Antibody substitutions against a Devosia DUF86 protein

The target is a DUF86 domain-containing protein from unclassified Devosia, possibly a single domain of it: MIDERLAVYLDVMKDASAHAMAFVEGLSKDEFLRDEKTKAAVAMCFIRIGEGTARIEQRLPDFIAGHPDWPWNEIRAMRNRSAHDYEQLNFDTIWVTLHTSVPRLYALIDALGPLDPRDHSGS

The starting Fv, numbered sequentially along its heavy (H:) and light (L:) chains, with target residues left unprefixed below: VH: QVQLQQSGAELVKPGASVKLSCTPSGFSSKLFVAQWVKQRPEQGLEWIGRISPLIDDAKYDPKFQGKATITADTSSNTAYLQLSSLTSEDTAVYYCASRYYYPGLGGGLAYWGQGTTVTVSS VL: DIEMTQSPSSLGVSVGEKVTMSCKSSQNLSDDSDGKNYLAWYQQKPGQSPKLLIYWASTRDSGVPDRFTGTGSGTDFTLTISSVKAEDLAVYYCQQNYGGPLTFGAGTKLELK

A model of the two together, with the target as the first chain:
Amino acid sequence: MIDERLAVYLDVMKDASAHAMAFVEGLSKDEFLRDEKTKAAVAMCFIRIGEGTARIEQRLPDFIAGHPDWPWNEIRAMRNRSAHDYEQLNFDTIWVTLHTSVPRLYALIDALGPLDPRDHSGS
Amino acid sequence: QVQLQQSGAELVKPGASVKLSCTPSGFSSKLFVAQWVKQRPEQGLEWIGRISPLIDDAKYDPKFQGKATITADTSSNTAYLQLSSLTSEDTAVYYCASRYYYPGLGGGLAYWGQGTTVTVSS
Amino acid sequence: DIEMTQSPSSLGVSVGEKVTMSCKSSQNLSDDSDGKNYLAWYQQKPGQSPKLLIYWASTRDSGVPDRFTGTGSGTDFTLTISSVKAEDLAVYYCQQNYGGPLTFGAGTKLELK
């Protein structure tokens, strides 16, 4: 049985990952770096992913321990980096993360299937 | 498994407009961005533009601005391509396509609809 | 727009033959931060939708046979079929997925000699 809080946290992270990827769809790195609205939107998505991850780490550490191949450290670093000095946001690093860890995180959450513990479609 | 269902063939008159649709199935929990591609008879592929129904954001190749209007219905995850002021040059098959978002961004177009034939008769 | 140039426009081949075809872009398709080349290859048989073969210049899509190999980087890319089968007779398109309008090459038609 999946914890209802875990389902909520993962759903928020999945949604934020999907939005981040949609915002940058079809952009080159140079186009992204020149697009202030898109950079702000992506930064907010990263904050949402990081907050979901922090909640799982705090309340459901067994899930983190059971999934060591998930990109927890990269996601955690993104949130912590932006908390204290917005001038220090590194959009080159965000761009790399958009192309690596974010798609991977989305796919890993999607592979868990429906997050409702009472969903009988698969059982 | 994953399929992009396109609307049926269109026979239309010069000067008219037509609106084509593309609806994903088997995408219940996946990101969908619809890419529209034109192929004239015995010709190559031309990218028209794309839309993300999630954020309702359309982008176009400049060659198709004024000709094509791409919209989406976010609730049904359906994308639309409207072609205006039709001429014989618009006679083509119009494909809807979408990419994987795993293992990363910028991959190729993995999913293709069956195509919609638009015939502009004089 | 990033222009994509394919050569040759057509190739006559025999079953079992090794073939190569070229795709060149007007701009570098690599991203310095991840090292990937944002180039895809498609196969299109008559009356069918295009089928993805290769993305990121050299990654085969799932289910694509080993005889298809993509190589190259920057602006110069090659698709190789190590031993052509009759089912490989098609038009092959490259496409840049780097940015701006996502443009295709004009295609290379692979046909029996």

All structures and effects described here are computed predictions for the binding interface, not measurements.

The first variant is G to H at position L:100 in CDR-L3, where the glycine backbone hydrogen-bonds to E31. Swapped into the starting design, it impairs predicted binding. The histidine rests against G26 and hydrogen-bonds to its backbone, but the E31 bond disappears, and H:R50 trades its backbone bond to E25 for a salt bridge. The extra bulk probably disturbs a fit that suits glycine.

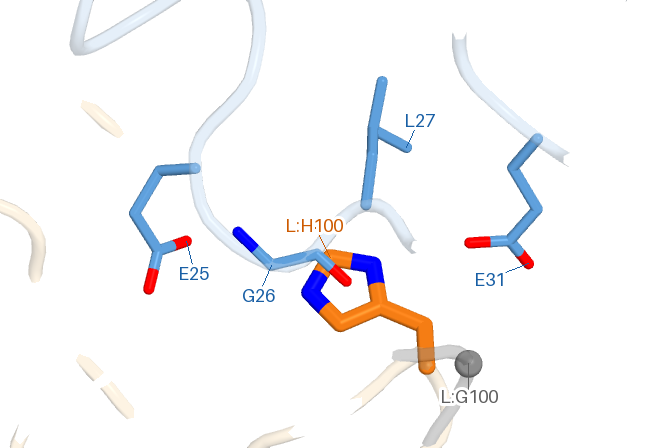
L:G100H near E25, G26, L27 and E31, with the old side chain gray, the new one orange and target residues blue. Each close-up shows one of several predicted models, with close polar atoms joined by dashes; the text follows the consensus of the predictions, so the two can differ.

Next come S to T at position H:52 and I to V at position H:55, both in CDR-H2. The serine grazes A22, while the isoleucine lies against A22 and F23. Swapping in the pair leaves a weaker predicted binder. Threonine now meets A22 and valine keeps both partners, though H:R99 sits less snugly against E25. Valine may cover this hydrophobic patch less well, but the two effects can't be separated.

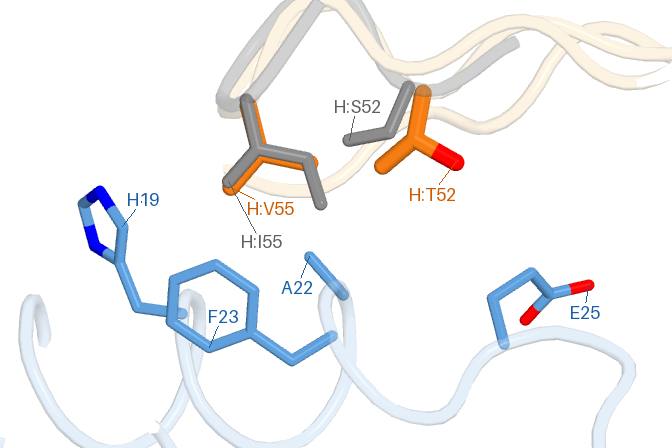
H:S52T and H:I55V beside H19, A22, F23 and E25.

In CDR-H3, L to P at position H:105 replaces a leucine touching M21, L98, H99 and P103. Under this substitution, predicted affinity goes up, and the variant becomes the working design. Proline keeps only H99, and H:Q35 and H:Y101 lose their hydrogen bonds to E25, while H:L31 gains A18 and H:Y102 gains P103. The contacts don't readily explain the improvement; proline may favor a useful loop shape.

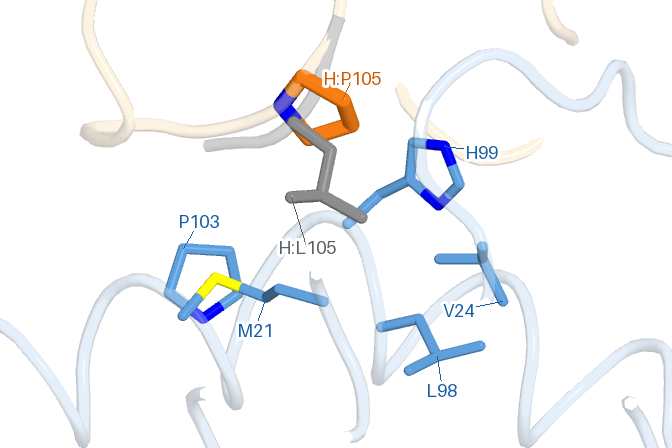
H:L105P among M21, V24, L98, H99 and P103.

Another variant pairs L to M at position H:31 in CDR-H1 with D to N at position L:34 in CDR-L1. The leucine contacts A18, M21 and Y106, and the aspartate only brushes H99. With both present, modelled binding appears diminished. Methionine gives up A18, asparagine finds no stable partner, and L:S33 leaves V96. Leucine's branched shape may fit better, though either substitution could be responsible.

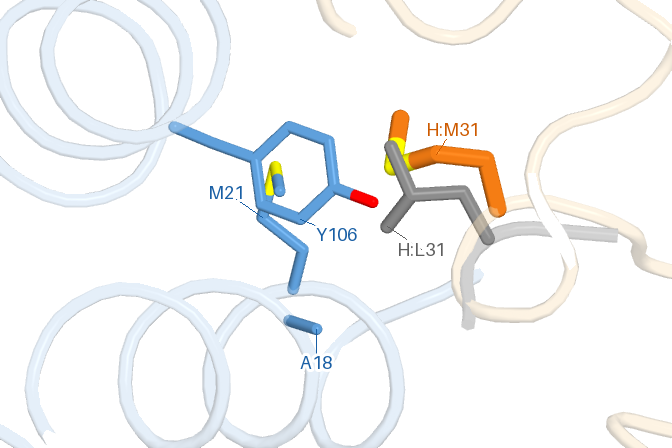
H:L31M with A18, M21 and Y106.

P to G at position H:103 removes a CDR-H3 proline that skims the target's H99, T100 and P103. This variant's predicted affinity probably sinks below the working design's. Glycine makes no lasting contact, neighboring H:Y102 loses P103 and R104, and L:S33 loses V96. The proline's likely job is to hold the loop so that its neighbors reach the target.

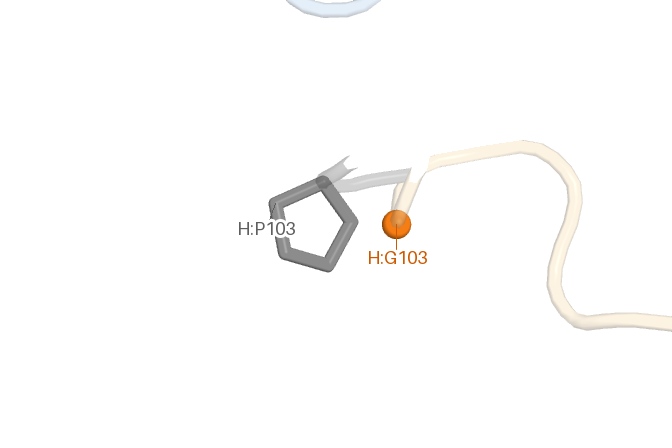
H:P103G, with no target residue close enough to draw.

R to W at position H:99 replaces the CDR-H3 arginine that forms a salt bridge with E25. For this binder, it greatly hinders predicted binding. The complex cannot be modelled reliably, so there are no new contacts to read. Presumably a bulky, neutral ring is a poor replacement for the charge facing that glutamate.

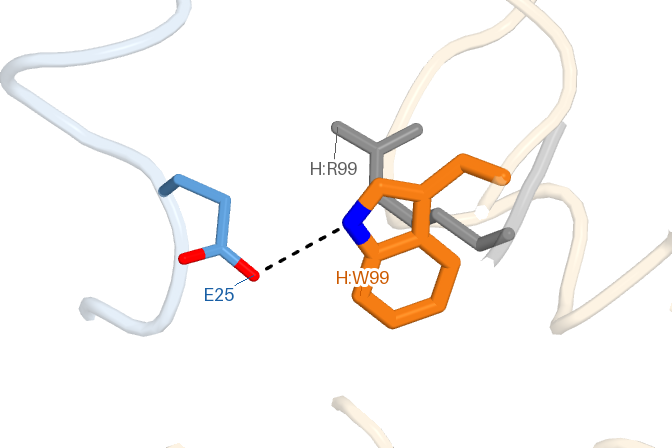
H:R99W and the target's E25.

In CDR-H1, S to V at position H:28 changes a serine that hydrogen-bonds to Y106. Swapped into the working design, it impairs computed binding. Valine has no hydroxyl and makes no consistent contact. H:K30 gains a salt bridge with D11 and H:Q35 regains its bond to E25, but apparently these don't make up for the loss.

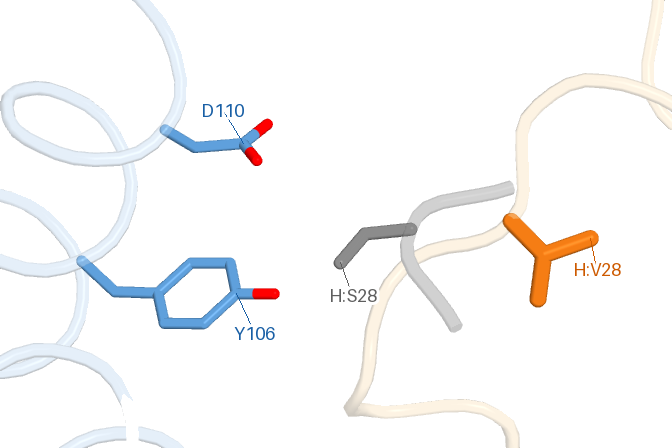
H:S28V near Y106 and D110.

L to I at position H:54 alters the CDR-H2 leucine resting on A18 and H19. Swapping it in leaves a binder expected to be weaker. Isoleucine keeps both contacts and adds A22, so the contacts don't explain the drop. Branching closer to the backbone may suit this loop less well.

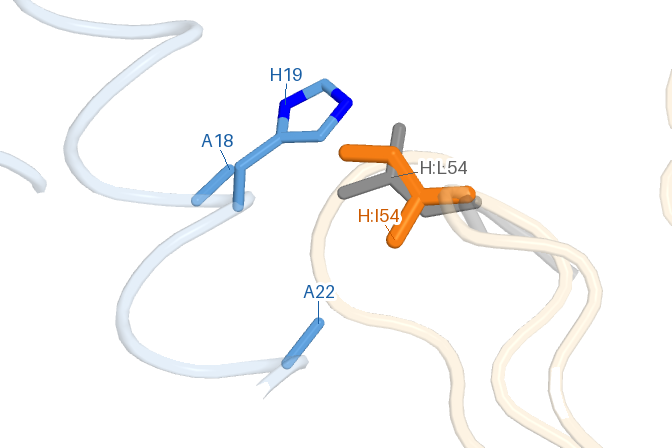
H:L54I against A18, H19 and A22.

Within CDR-H3, Y to F at position H:101 comes with P to S at position H:105. The tyrosine is just within reach of P103, and the proline lies against H99. Under this pair, predicted affinity goes down sharply. Phenylalanine only grazes M21, E25 and P103, serine holds nothing steadily, and CDR-L1 loses its W95 and V96 contacts. A small polar residue plausibly suits the largely hydrophobic site at H:105 poorly, but the missing tyrosine hydroxyl could also matter.

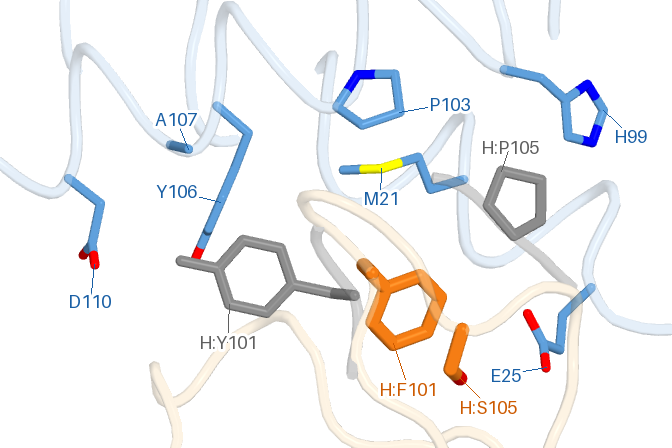
H:Y101F and H:P105S with M21, E25, H99, P103 and nearby target residues.

Then come L to F at position H:31 and I to S at position H:55. The leucine touches A18, M21 and Y106, and the isoleucine covers A22 and F23. In their presence, modelled binding appears greatly diminished. No trustworthy pose emerges, so any reason is a guess: phenylalanine may crowd one hydrophobic patch while serine uncovers the other.

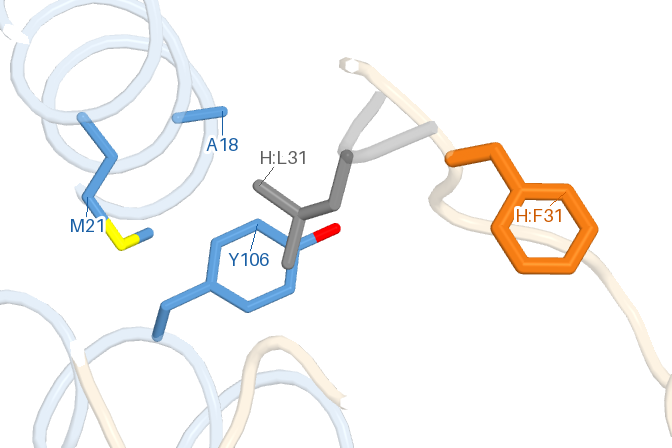
H:L31F with A18, M21 and Y106, the variant laid onto the earlier design's pose.

G to R at position H:106 in CDR-H3 is combined with D to I at position L:34. The glycine has no regular partner, and the aspartate brushes H99. This variant's predicted affinity probably rises above the working design's, and both substitutions carry forward. Arginine lies along W95 and hydrogen-bonds to H99 and the L27 backbone, while isoleucine contacts W95, V96 and H99. Together they seem to fill an underused surface, outweighing H:Y102's loss of P103 and R104, though neither can be credited alone.

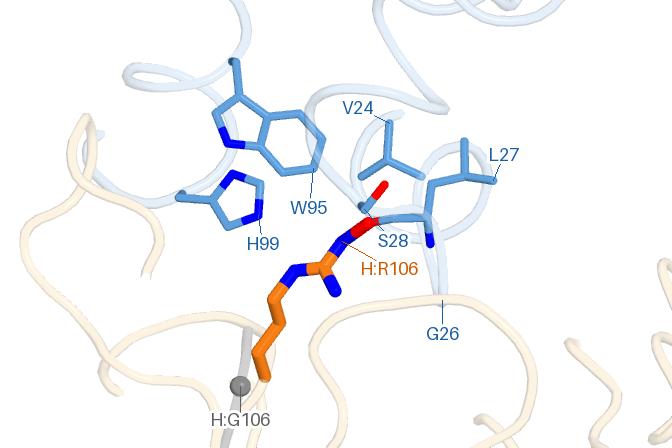
H:G106R among V24, L27, W95, H99 and neighboring target residues.

S to T at position H:52 returns, now with P to F at position H:105. The serine grazes A22, and the proline touches H99. For this binder, the pair helps predicted binding and becomes part of the working design. Threonine settles against A22, and phenylalanine spans M21, V24, H99 and P103. H:Y101 also gains Y106 and A107, and H:Y102 recovers P103. The ring plausibly fills the hydrophobic site, but its share is uncertain, since threonine has now appeared in both a weaker and a stronger predicted binder.

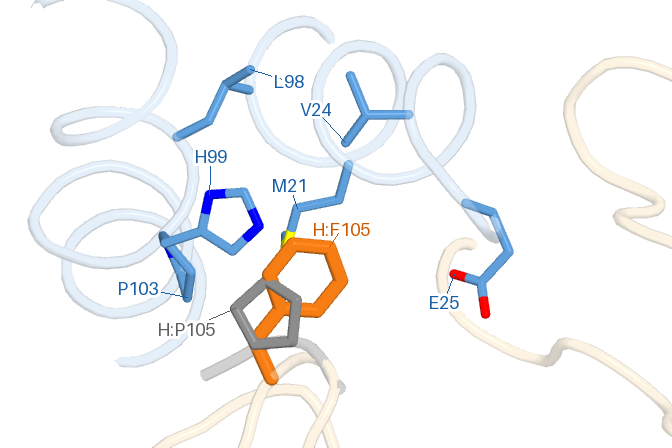
H:P105F with M21, V24, L98, H99 and P103.

L to H at position H:54 accompanies I to M at position L:34. The leucine rests on A18 and H19, the isoleucine on V96 and H99. Swapped into the working design, they impair predicted binding. Methionine keeps its partners and adds T100, but histidine only skims A18, H19 and A22, and H:T52 loses A22. A looser CDR-H2 is a likely cause, although methionine may contribute.

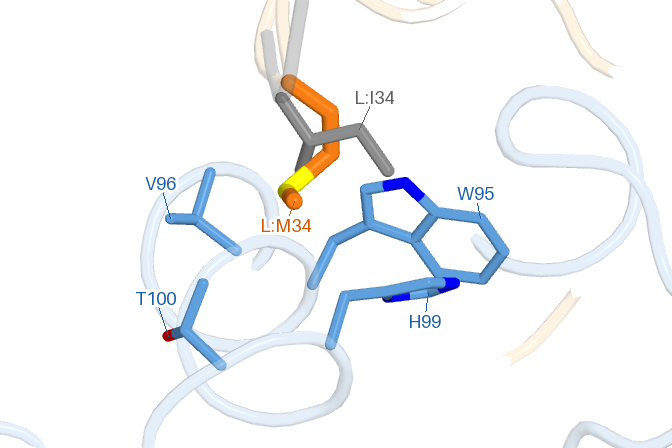
L:I34M beside W95, V96, H99 and T100.

In CDR-L1, D to E at position L:31 lengthens an aspartate that hydrogen-bonds to W95. Swapping it in leaves a predicted binder about as good, and the working design keeps aspartate. Glutamate preserves the bond and contacts K29, while L:S33 stops leaning on K29, which looks like an even trade.

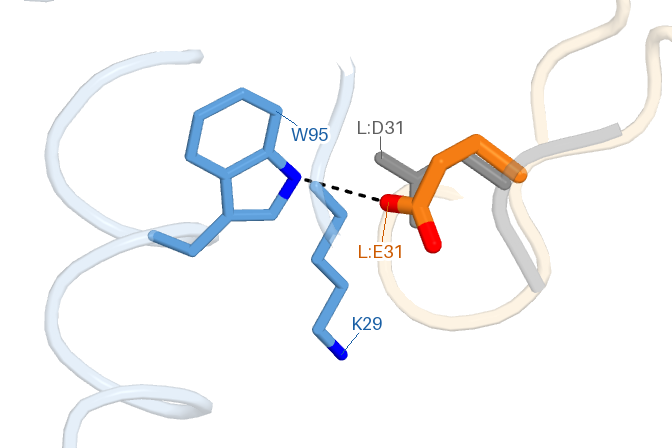
L:D31E with K29 and W95.

I to R at position H:55 replaces the isoleucine covering A22 and F23. Under this substitution, computed affinity goes down steeply. Arginine touches F23 and hydrogen-bonds to its backbone but leaves A22. H:L31 loses M21, H:L54 shifts from A18 to A22, and H:Y101 loses Y106. A long, charged side chain on this hydrophobic patch seems to unsettle several loops.

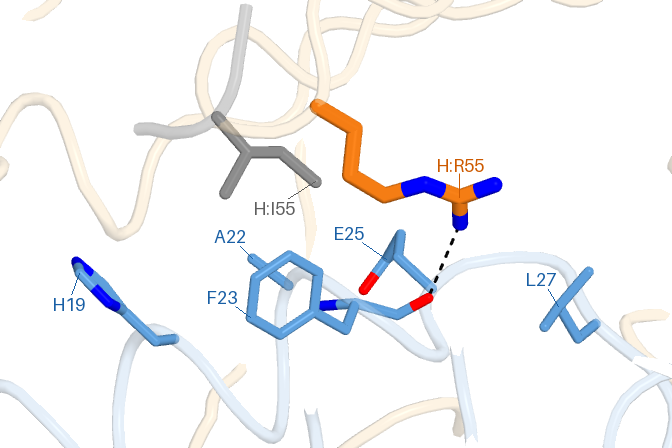
H:I55R near H19, A22, F23, E25 and L27.

The best design overall carries H:T52, H:F105, H:R106 and L:I34. It has a confidently modelled interface and is predicted to bind far better than the start: VH: QVQLQQSGAELVKPGASVKLSCTPSGFSSKLFVAQWVKQRPEQGLEWIGRITPLIDDAKYDPKFQGKATITADTSSNTAYLQLSSLTSEDTAVYYCASRYYYPGFRGGLAYWGQGTTVTVSS VL: DIEMTQSPSSLGVSVGEKVTMSCKSSQNLSDDSIGKNYLAWYQQKPGQSPKLLIYWASTRDSGVPDRFTGTGSGTDFTLTISSVKAEDLAVYYCQQNYGGPLTFGAGTKLELK

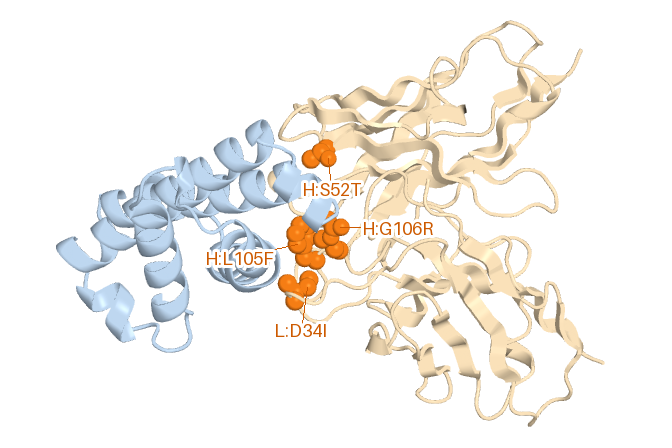
The whole final complex, with the target pale blue, the binder pale orange and side chains that differ from the start as orange spheres.

For this target, the predictions favor aliphatic side chains of the right shape along the helix from A18 to F23, with leucine at H:31 and H:54 and isoleucine at H:55. They also favor specific polar partners: arginine at H:99 for E25, serine at H:28 for Y106, and either acidic residue at L:31 for W95. Proline at H:103 and glycine at L:100 are worth keeping, probably for loop shape and fit.

The predicted gains center on the surface around H99. At H:105, proline beats leucine, and phenylalanine, introduced alongside H:T52, appears in the best design. Arginine at H:106, which ends up bonding to the V24 and L27 backbones, is favored together with isoleucine at L:34 against V96 and H99. The models argue against charge at H:55, a bulky neutral ring at H:99 and added flexibility at H:103. Even conservative substitutions deserve caution, since an extra contact can accompany weaker predicted binding.